# A minibinder on a loop-and-strand surface of Corynebacterium dUTP diphosphatase

The binder covers a patch of Corynebacterium dUTP diphosphatase where two loops present a leucine, a tyrosine and several prolines, bordered by polar and acidic side chains. Every structure and binding outcome described here is a computational prediction, not a measurement.

Target sequence: MKILFTLDDGATAPTRAHSTDAGLDLYSLQSATIPPGGRELVSTGVHVSIPPGYVGLICPRSGLAHKQGLTVLNAPGIIDAGYTGGIKVNLHNADYLPQHVDTGDRIAQLVITPIADAHLVQVGTQEATERGDNGHGSTGR

Starting binder, 65 residues: DEDEIDEYDYRILKKFLKELKRRKGYGYYDFDDEDELERYIRSFYKYAKKSGKSVEELAREFLRQ

Structure prediction before any mutation:
């Protein structure tokens, strides 16, 4: 599947380290110093064209979280089909010390996944499941 | 120029970070790893600049906590 993208000046194209990886690395377009417990909205300069029936998920990188305590505050960030604005990453610093990212650092990953064409149908009671409410067929109220 | 740390501030930050780890018992930091130590020194320096404080002033604030 092909996803068309454009780059702002100075932006780095998303990359996949291994052909089987679920995520595409997103690179910072700017430097940022994030206070302890603080947050910073950081631009990637990447614009994607996600087709209908798919969603883009902005996910944390495990290395950044483990080594620097940096995560994505609203993980996973949702990129809807038809959104063509620049992707921004809301970095959160959970560490006790300040953290810094440089322009060109990998700050998140983008996962593209199909979504269900879900149509919710309201019913009067829920049917019982093995995990449900001890087999009543109702969630209660 | 904005990434360069003078030798005096570098030594202060190195001493401060090792002392902070020792006093607070933080197990996450591996300041025997020179790359990790340098990353934290640089991050703290940039935070001091952003805050308009000297590295000594900011280090004292962190140690008082």
């Amino acid at each position: 599947m092909k996803i068309l993208f454009t780059l702002d000046d100075g932006a780095t194209a998303p990359t996949r380290a291994h052909s089987t990886d679920a995520g595409l690395d997103l690179y910072s377009l700017q430097s940022a110093t994030i206070p302890p417990g603080g947050r910073e909205l950081v631009s990637t300069g990447v614009h994607v064209s996600i087709p209908p029936g798919y969603v883009g998920l902005i996910c944390p990188r495990s290395g950044l979280a483990h080594k620097q305590g940096l995560t994505v505050l609203n993980a996973p960030g949702i990129i809807d089909a038809g959104y063509t604005g620049g992707i921004k990453v809301n970095l959160h610093n959970a560490d006790y010390l300040p953290q810094h990212v440089d322009t060109g650092d990998r700050i998140a990953q983008l996962v593209i996944t199909p979504i269900a064409d879900a149509h919710l149908v309201q019913v009067g009671t829920q049917e019982a499941t093995e995990r449900g409410d001890n087999g009543h067929g109702s969630t209660g109220r | 120029d904005e990434d360069e740390i003078d030798e005096y501030d570098y030594r202060i930050l190195k001493k401060f970070l090792k002392e902070l780890k020792r006093r607070k018992g933080y197990g996450y930091y591996d300041f025997d790893d020179e790359d990790e130590l340098e990353r934290y020194i640089r991050s703290f320096y940039k935070y001091a600049k952003k805050s308009g404080k000297s590295v000594e002033e900011l280090a004292r604030e962190f140690l008082r906590q």

One target loop carries D95, Y96, L97 and P98 and leads into a strand bearing Q99 and H100. The other carries P35 and P36, just beyond T33. The binder lays its second helix across this surface, while its first helix, the loop that follows and its third helix gather around target L97.

## Aromatic residues around target L97

The first mutant is Y40V+F62P. Binder Y40, in helix 2, hydrogen-bonds to target D95 and Q99 and lies against L97 and Q99, while binder F62, in helix 3, covers target P36, L97 and P98. With both mutations, binding is predicted to be severely compromised, and the starting design remains the running best. The mutant cannot be placed reliably on the target. Valine lacks the reach and hydroxyl of tyrosine, and proline tends to disrupt helices, so either mutation could be responsible.

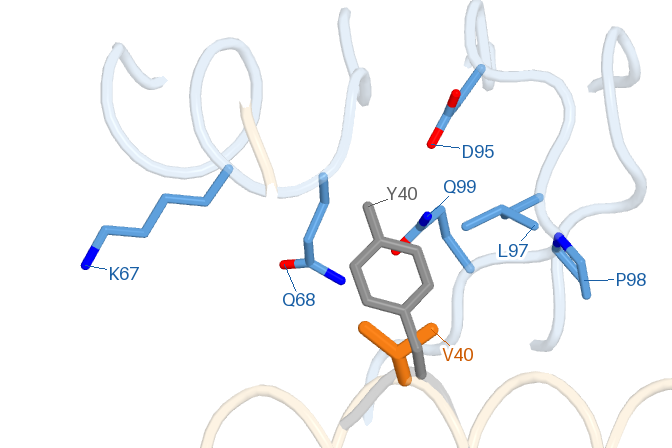
Binder Y40V near target D95, L97 and Q99, with the old side chain in gray, the new one in orange and target residues in blue. In every panel, a dashed line is a polar contact in that particular model; some don't hold up in repeat predictions, and the text doesn't count them.

## Helix 2 along target T33, H100 and D102

Y28Q+K46F changes binder Y28, a loop residue without a stable target contact, and K46, which rests against target H100 from helix 2. The prediction marks this mutant as a better binder, and it becomes the running best. F46 spans target T33 and H100, whereas Q28 only grazes D95 and Y96. Elsewhere, binder K50 gains a salt bridge to target E40, and binder F44 reaches target L97 as L17 and L20 ease away from it. A ring plausibly covers the threonine and histidine better than a flexible lysine does, although the two mutations are not tested separately.

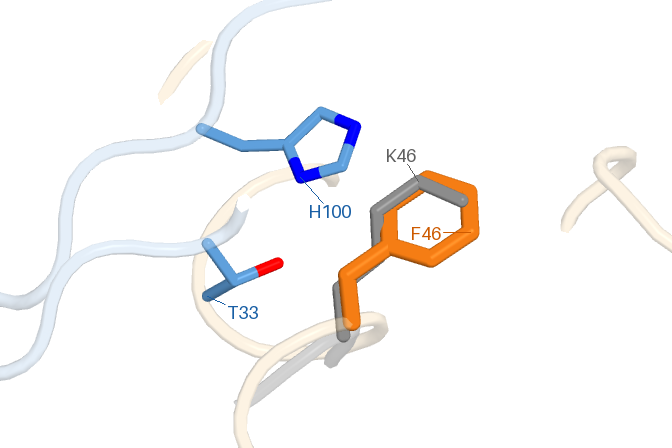
Binder K46F beside target T33 and H100.

R42S replaces the helix 2 arginine that forms a salt bridge with target D102. The mutant shows a loss in predicted affinity and is set aside. S42 makes no lasting contact, most likely because a short, neutral side chain can neither reach the aspartate nor complement its charge.

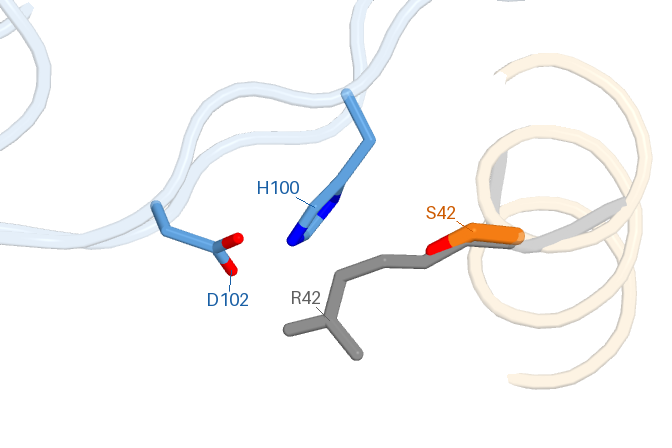
Binder R42S with target H100 and D102.

Y47F removes the hydroxyl from a helix 2 ring that sits on target T33, P35, P36 and P98. Binding is expected to be essentially unaffected, and the running best keeps Y47. The phenylalanine meets the same target residues, which suggests that this proline-rich surface engages the ring and has little use for the hydroxyl.

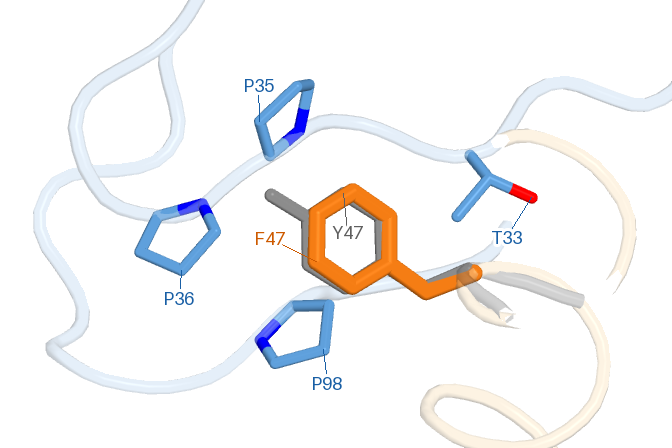
Binder Y47F against target T33, P35, P36 and P98.

## The target segment from D95 to H100

L20V+F31Y alters binder L20 in helix 1 and F31 in the following loop, both in only marginal contact with target L97. The mutant is modelled to bind about as well as the running best and is not adopted. V20 settles against target Y96 and L97, while Y31 stays peripheral. Binder F16 and K24 pick up target L97 and Y96, respectively, but binder F44 loses L97, and Y40 trades its contacts with target Q99 for a hydrogen bond to the K67 backbone. These gains and losses may cancel.

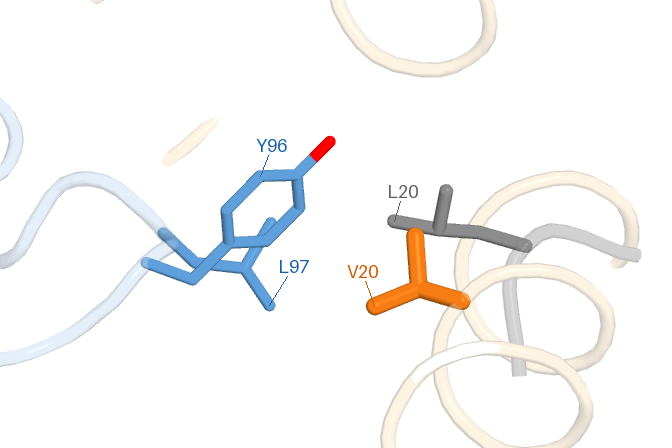
Binder L20V next to target Y96 and L97.

S43Q+F44V changes neighbors in helix 2. Binder S43 lies against target Q99 and hydrogen-bonds to the backbone of H100, and binder F44 contacts target L97 and P98. Computed affinity falls sharply, so the running best stands. No dependable binding mode emerges. Glutamine may be too long for a site so near the target backbone, but its effect cannot be separated here from that of the valine.

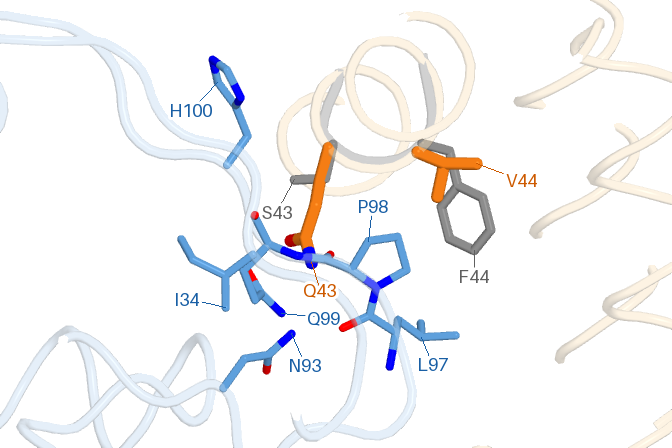
Binder S43Q+F44V, laid onto the earlier design's pose, near target L97, P98, Q99 and H100.

Y29G+R39A+F62Y touches three parts of the binder. Loop residue Y29 hydrogen-bonds to target D95 and leans on D95 and L97, R39 in helix 2 meets target Q68, and F62 covers target P36, L97 and P98. Together the mutations are predicted to weaken binding, and none is kept. G29 and A39 fall out of contact, and Y62 retains only target L97, which binder Y26 now also reaches. The loss of packing at any of the three sites, or of the hydrogen bond, could account for the decline.

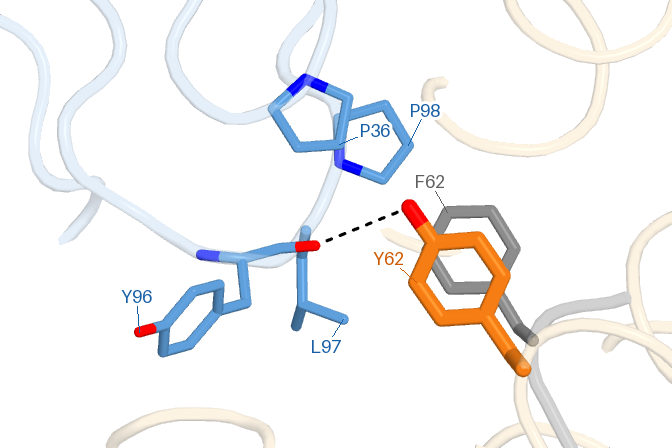
Binder F62Y among target P36, Y96, L97 and P98.

R39L+Y40R+F46L lies wholly in helix 2, where R39 contacts target Q68, Y40 engages target D95, L97 and Q99, and F46 bridges target T33 and H100. The model rates this mutant a far poorer binder, leaving the running best in place. L39 still meets Q68. R40 forms a salt bridge with target D95 and a hydrogen bond to the K67 backbone but gives up L97 and Q99, and L46 keeps only H100. Binder F44 and K50 also lose target L97 and E40, respectively. The new charge pair apparently cannot make up for the interactions lost along the helix.

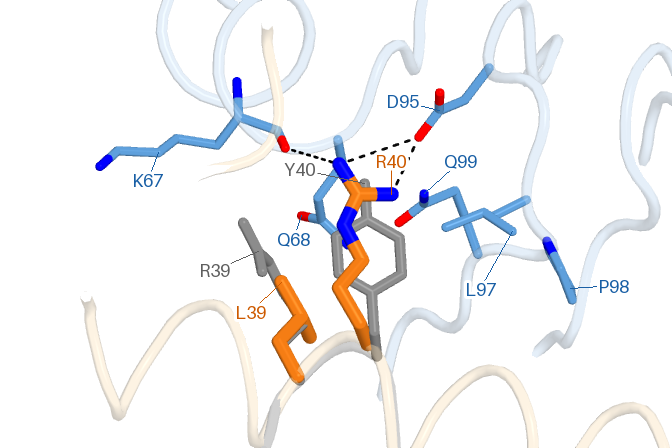
Binder R39L+Y40R with target K67, Q68, D95, L97 and Q99.

F44D puts an acidic side chain where the binder's phenylalanine contacts target L97 and P98. The result is a large loss in predicted affinity, and the mutation is dropped. The prediction finds no convincing arrangement of the complex. A carboxylate is probably costly to bury beside leucine and proline, and aspartate is also a poor helix former.

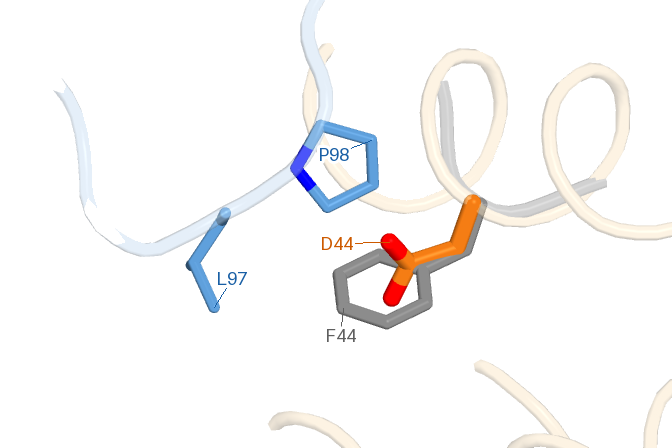
Binder F44D, superimposed on the earlier design's pose, beside target L97 and P98.

R42N+S43N+F44V replaces the binder's partner for target D102, the serine that meets target Q99 and H100, and the ring over target L97 and P98. Binding is expected to suffer, and the running best is unchanged. N42 loses the salt bridge. N43 stays against target Q99 and hydrogen-bonds to it and to the P98 backbone, in place of the H100 backbone. V44 keeps only P98, while binder L17 and L20 return to target L97. Given the R42S result, the missing salt bridge is a likely contributor. Because V44 here permits a defined complex, the earlier disruption by S43Q+F44V probably involves the glutamine.

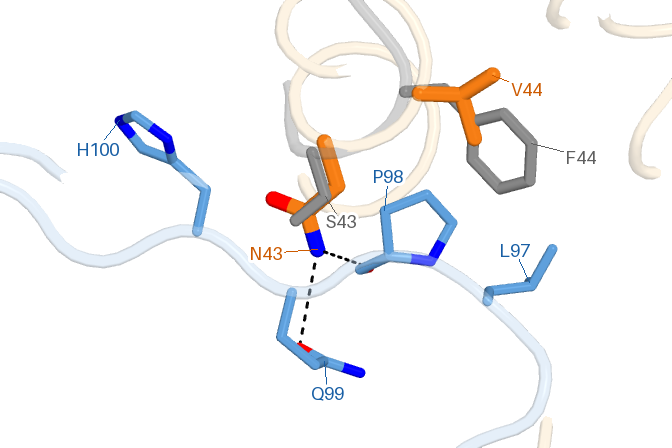
Binder S43N+F44V along target L97, P98, Q99 and H100.

## Helix 2 from target Q68 to the prolines

R39K+F46M exchanges the binder arginine beside target Q68 and the binder ring across target T33 and H100. This mutant is predicted to bind less well and is not carried forward. K39 preserves the Q68 contact, but M46 reaches only H100. Leucine at this position also loses target T33, so the shape of the ring may matter more than hydrophobicity alone, though an effect of R39K is not excluded.

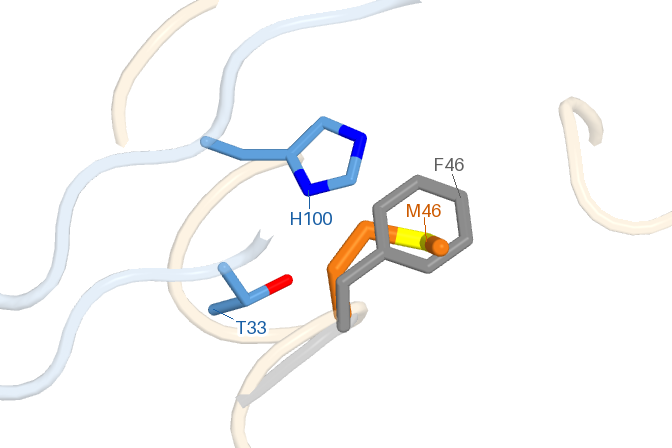
Binder F46M facing target T33 and H100.

I41A+F44T+Y47F changes binder I41, which has no persistent target contact, F44, on target L97 and P98, and Y47, on target T33 and the prolines. The mutant gains computed affinity and becomes the running best, retaining Y28Q+K46F. A41 remains out of contact, T44 just brushes P98, and F47 preserves the tyrosine's contacts. Binder L17 and L20 regain target L97 and binder Q28 closes on target Y96, while binder Y40 no longer lies against target Q99.

Contacts at the mutated sites do not explain the gain. Since Y47F alone is neutral, the smaller residues at 41 and 44 may let helix 1 and its loop sit closer to the target.

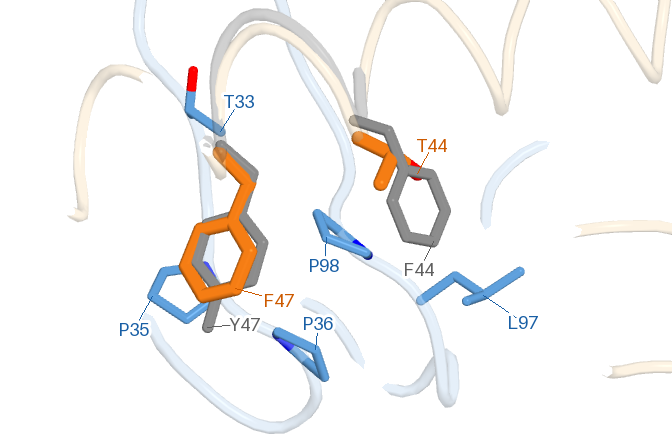
Binder F44T+Y47F with target T33, P35, P36, L97 and P98.

## Helix 1 and the adjoining loop

G27P substitutes a binder loop glycine that makes no regular contact with the target. Predicted binding is practically untouched, and the running best keeps the glycine. P27 likewise stays clear of the target, and the loop seems to accept the stiffer backbone without benefiting from it.

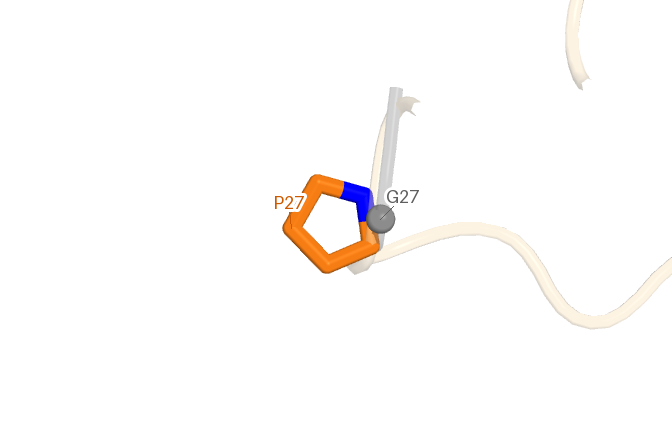
Binder G27P, with no target residue near enough to be drawn.

L20Y enlarges a helix 1 side chain that rests on target L97. The model indicates a better binder, and this mutant becomes the running best. Y20 maintains the contact, and binder F16 now meets L97 as well. The tyrosine probably helps helix 1 enclose the target leucine more completely.

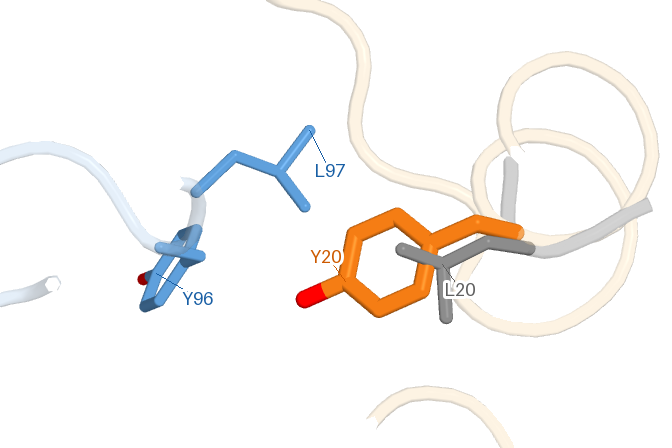
Binder L20Y beside target Y96 and L97.

## The rings facing target T33 and L97

F46M+F47Y alters adjacent binder rings, F46 on target T33 and H100, and F47 on target T33, P35, P36 and P98. Modelled affinity drops steeply, and neither mutation is retained. Y47 makes the same contacts as F47, but M46 again misses T33. Binder Q28 also loses target Y96, and binder F62 loses target L97. The exchange at 47 is neutral in an earlier background, making F46M the likelier cause.

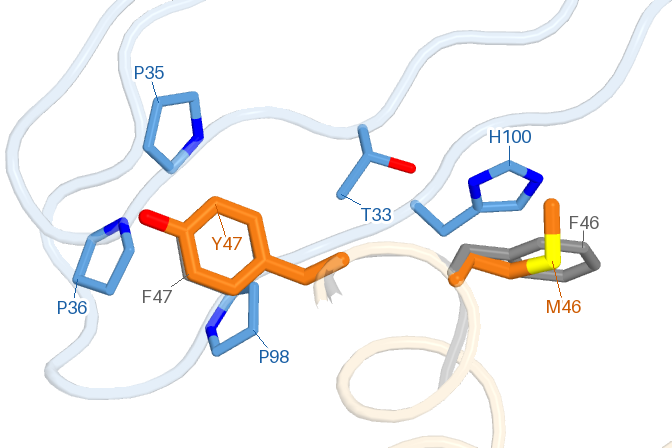
Binder F46M+F47Y near target T33, P35, P36, P98 and H100.

Y20R+F31W changes binder Y20, which lies against target L97, and F31, which only skims it. With this pair, binding is predicted to be greatly impaired, and the running best is retained. The mutant's position on the target is too uncertain to assign contacts. Arginine brings a charge to a nonpolar cluster and tryptophan may crowd the binder loop, so either could be at fault.

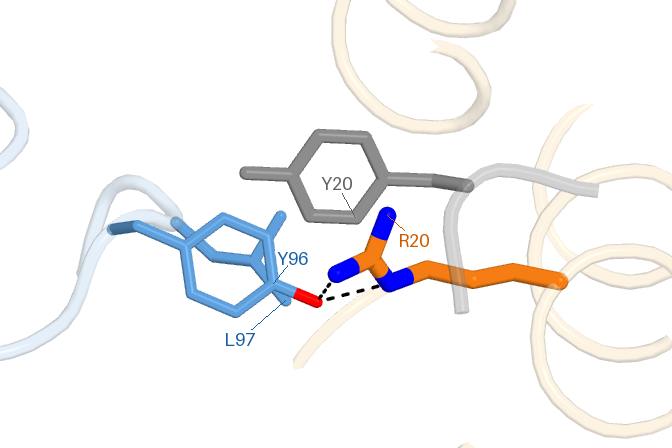
Binder Y20R with target Y96 and L97.

## The interface as a whole

The best design overall carries L20Y+Y28Q+I41A+F44T+K46F+Y47F. It is predicted to bind far better than the starting design, and its interface is modelled with confidence.

Final binder: DEDEIDEYDYRILKKFLKEYKRRKGYGQYDFDDEDELERYARSTYFFAKKSGKSVEELAREFLRQ

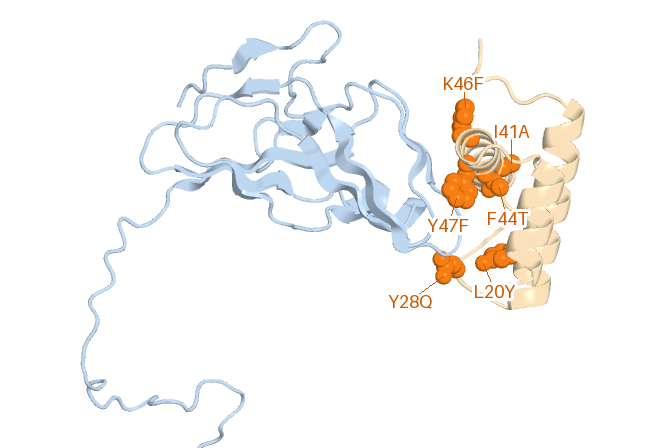
The final complex, with the target in pale blue, the binder in pale orange and side chains that differ from the start as orange spheres.

The predictions favor a nonpolar, largely aromatic enclosure for target L97, built from binder F16, L17, Y20, Y29, Y40 and F62, with Y26 and Q28 against target Y96. Tyrosine at 20 is the only gain isolated by a single mutation. Along helix 2, they favor phenylalanine at 46 to span target T33 and H100, and either phenylalanine or tyrosine at 47 over the target prolines. Position 44 needs no ring, since threonine serves there in combination with A41 and F47.

At the polar border, the favored design pairs binder R42 with target D102 and binder K50 with target E40. It keeps the hydrogen bonds from binder Y29 and Y40 to target D95, and a small serine at 43 against the target H100 backbone. The clearest things to avoid are aspartate at 44 and loss of the arginine at 42. Less certainly, because the evidence comes from combined mutations, the predictions disfavor leucine or methionine at 46, larger residues at 43, arginine at 20, and the tested replacements of Y29, Y40 and F62.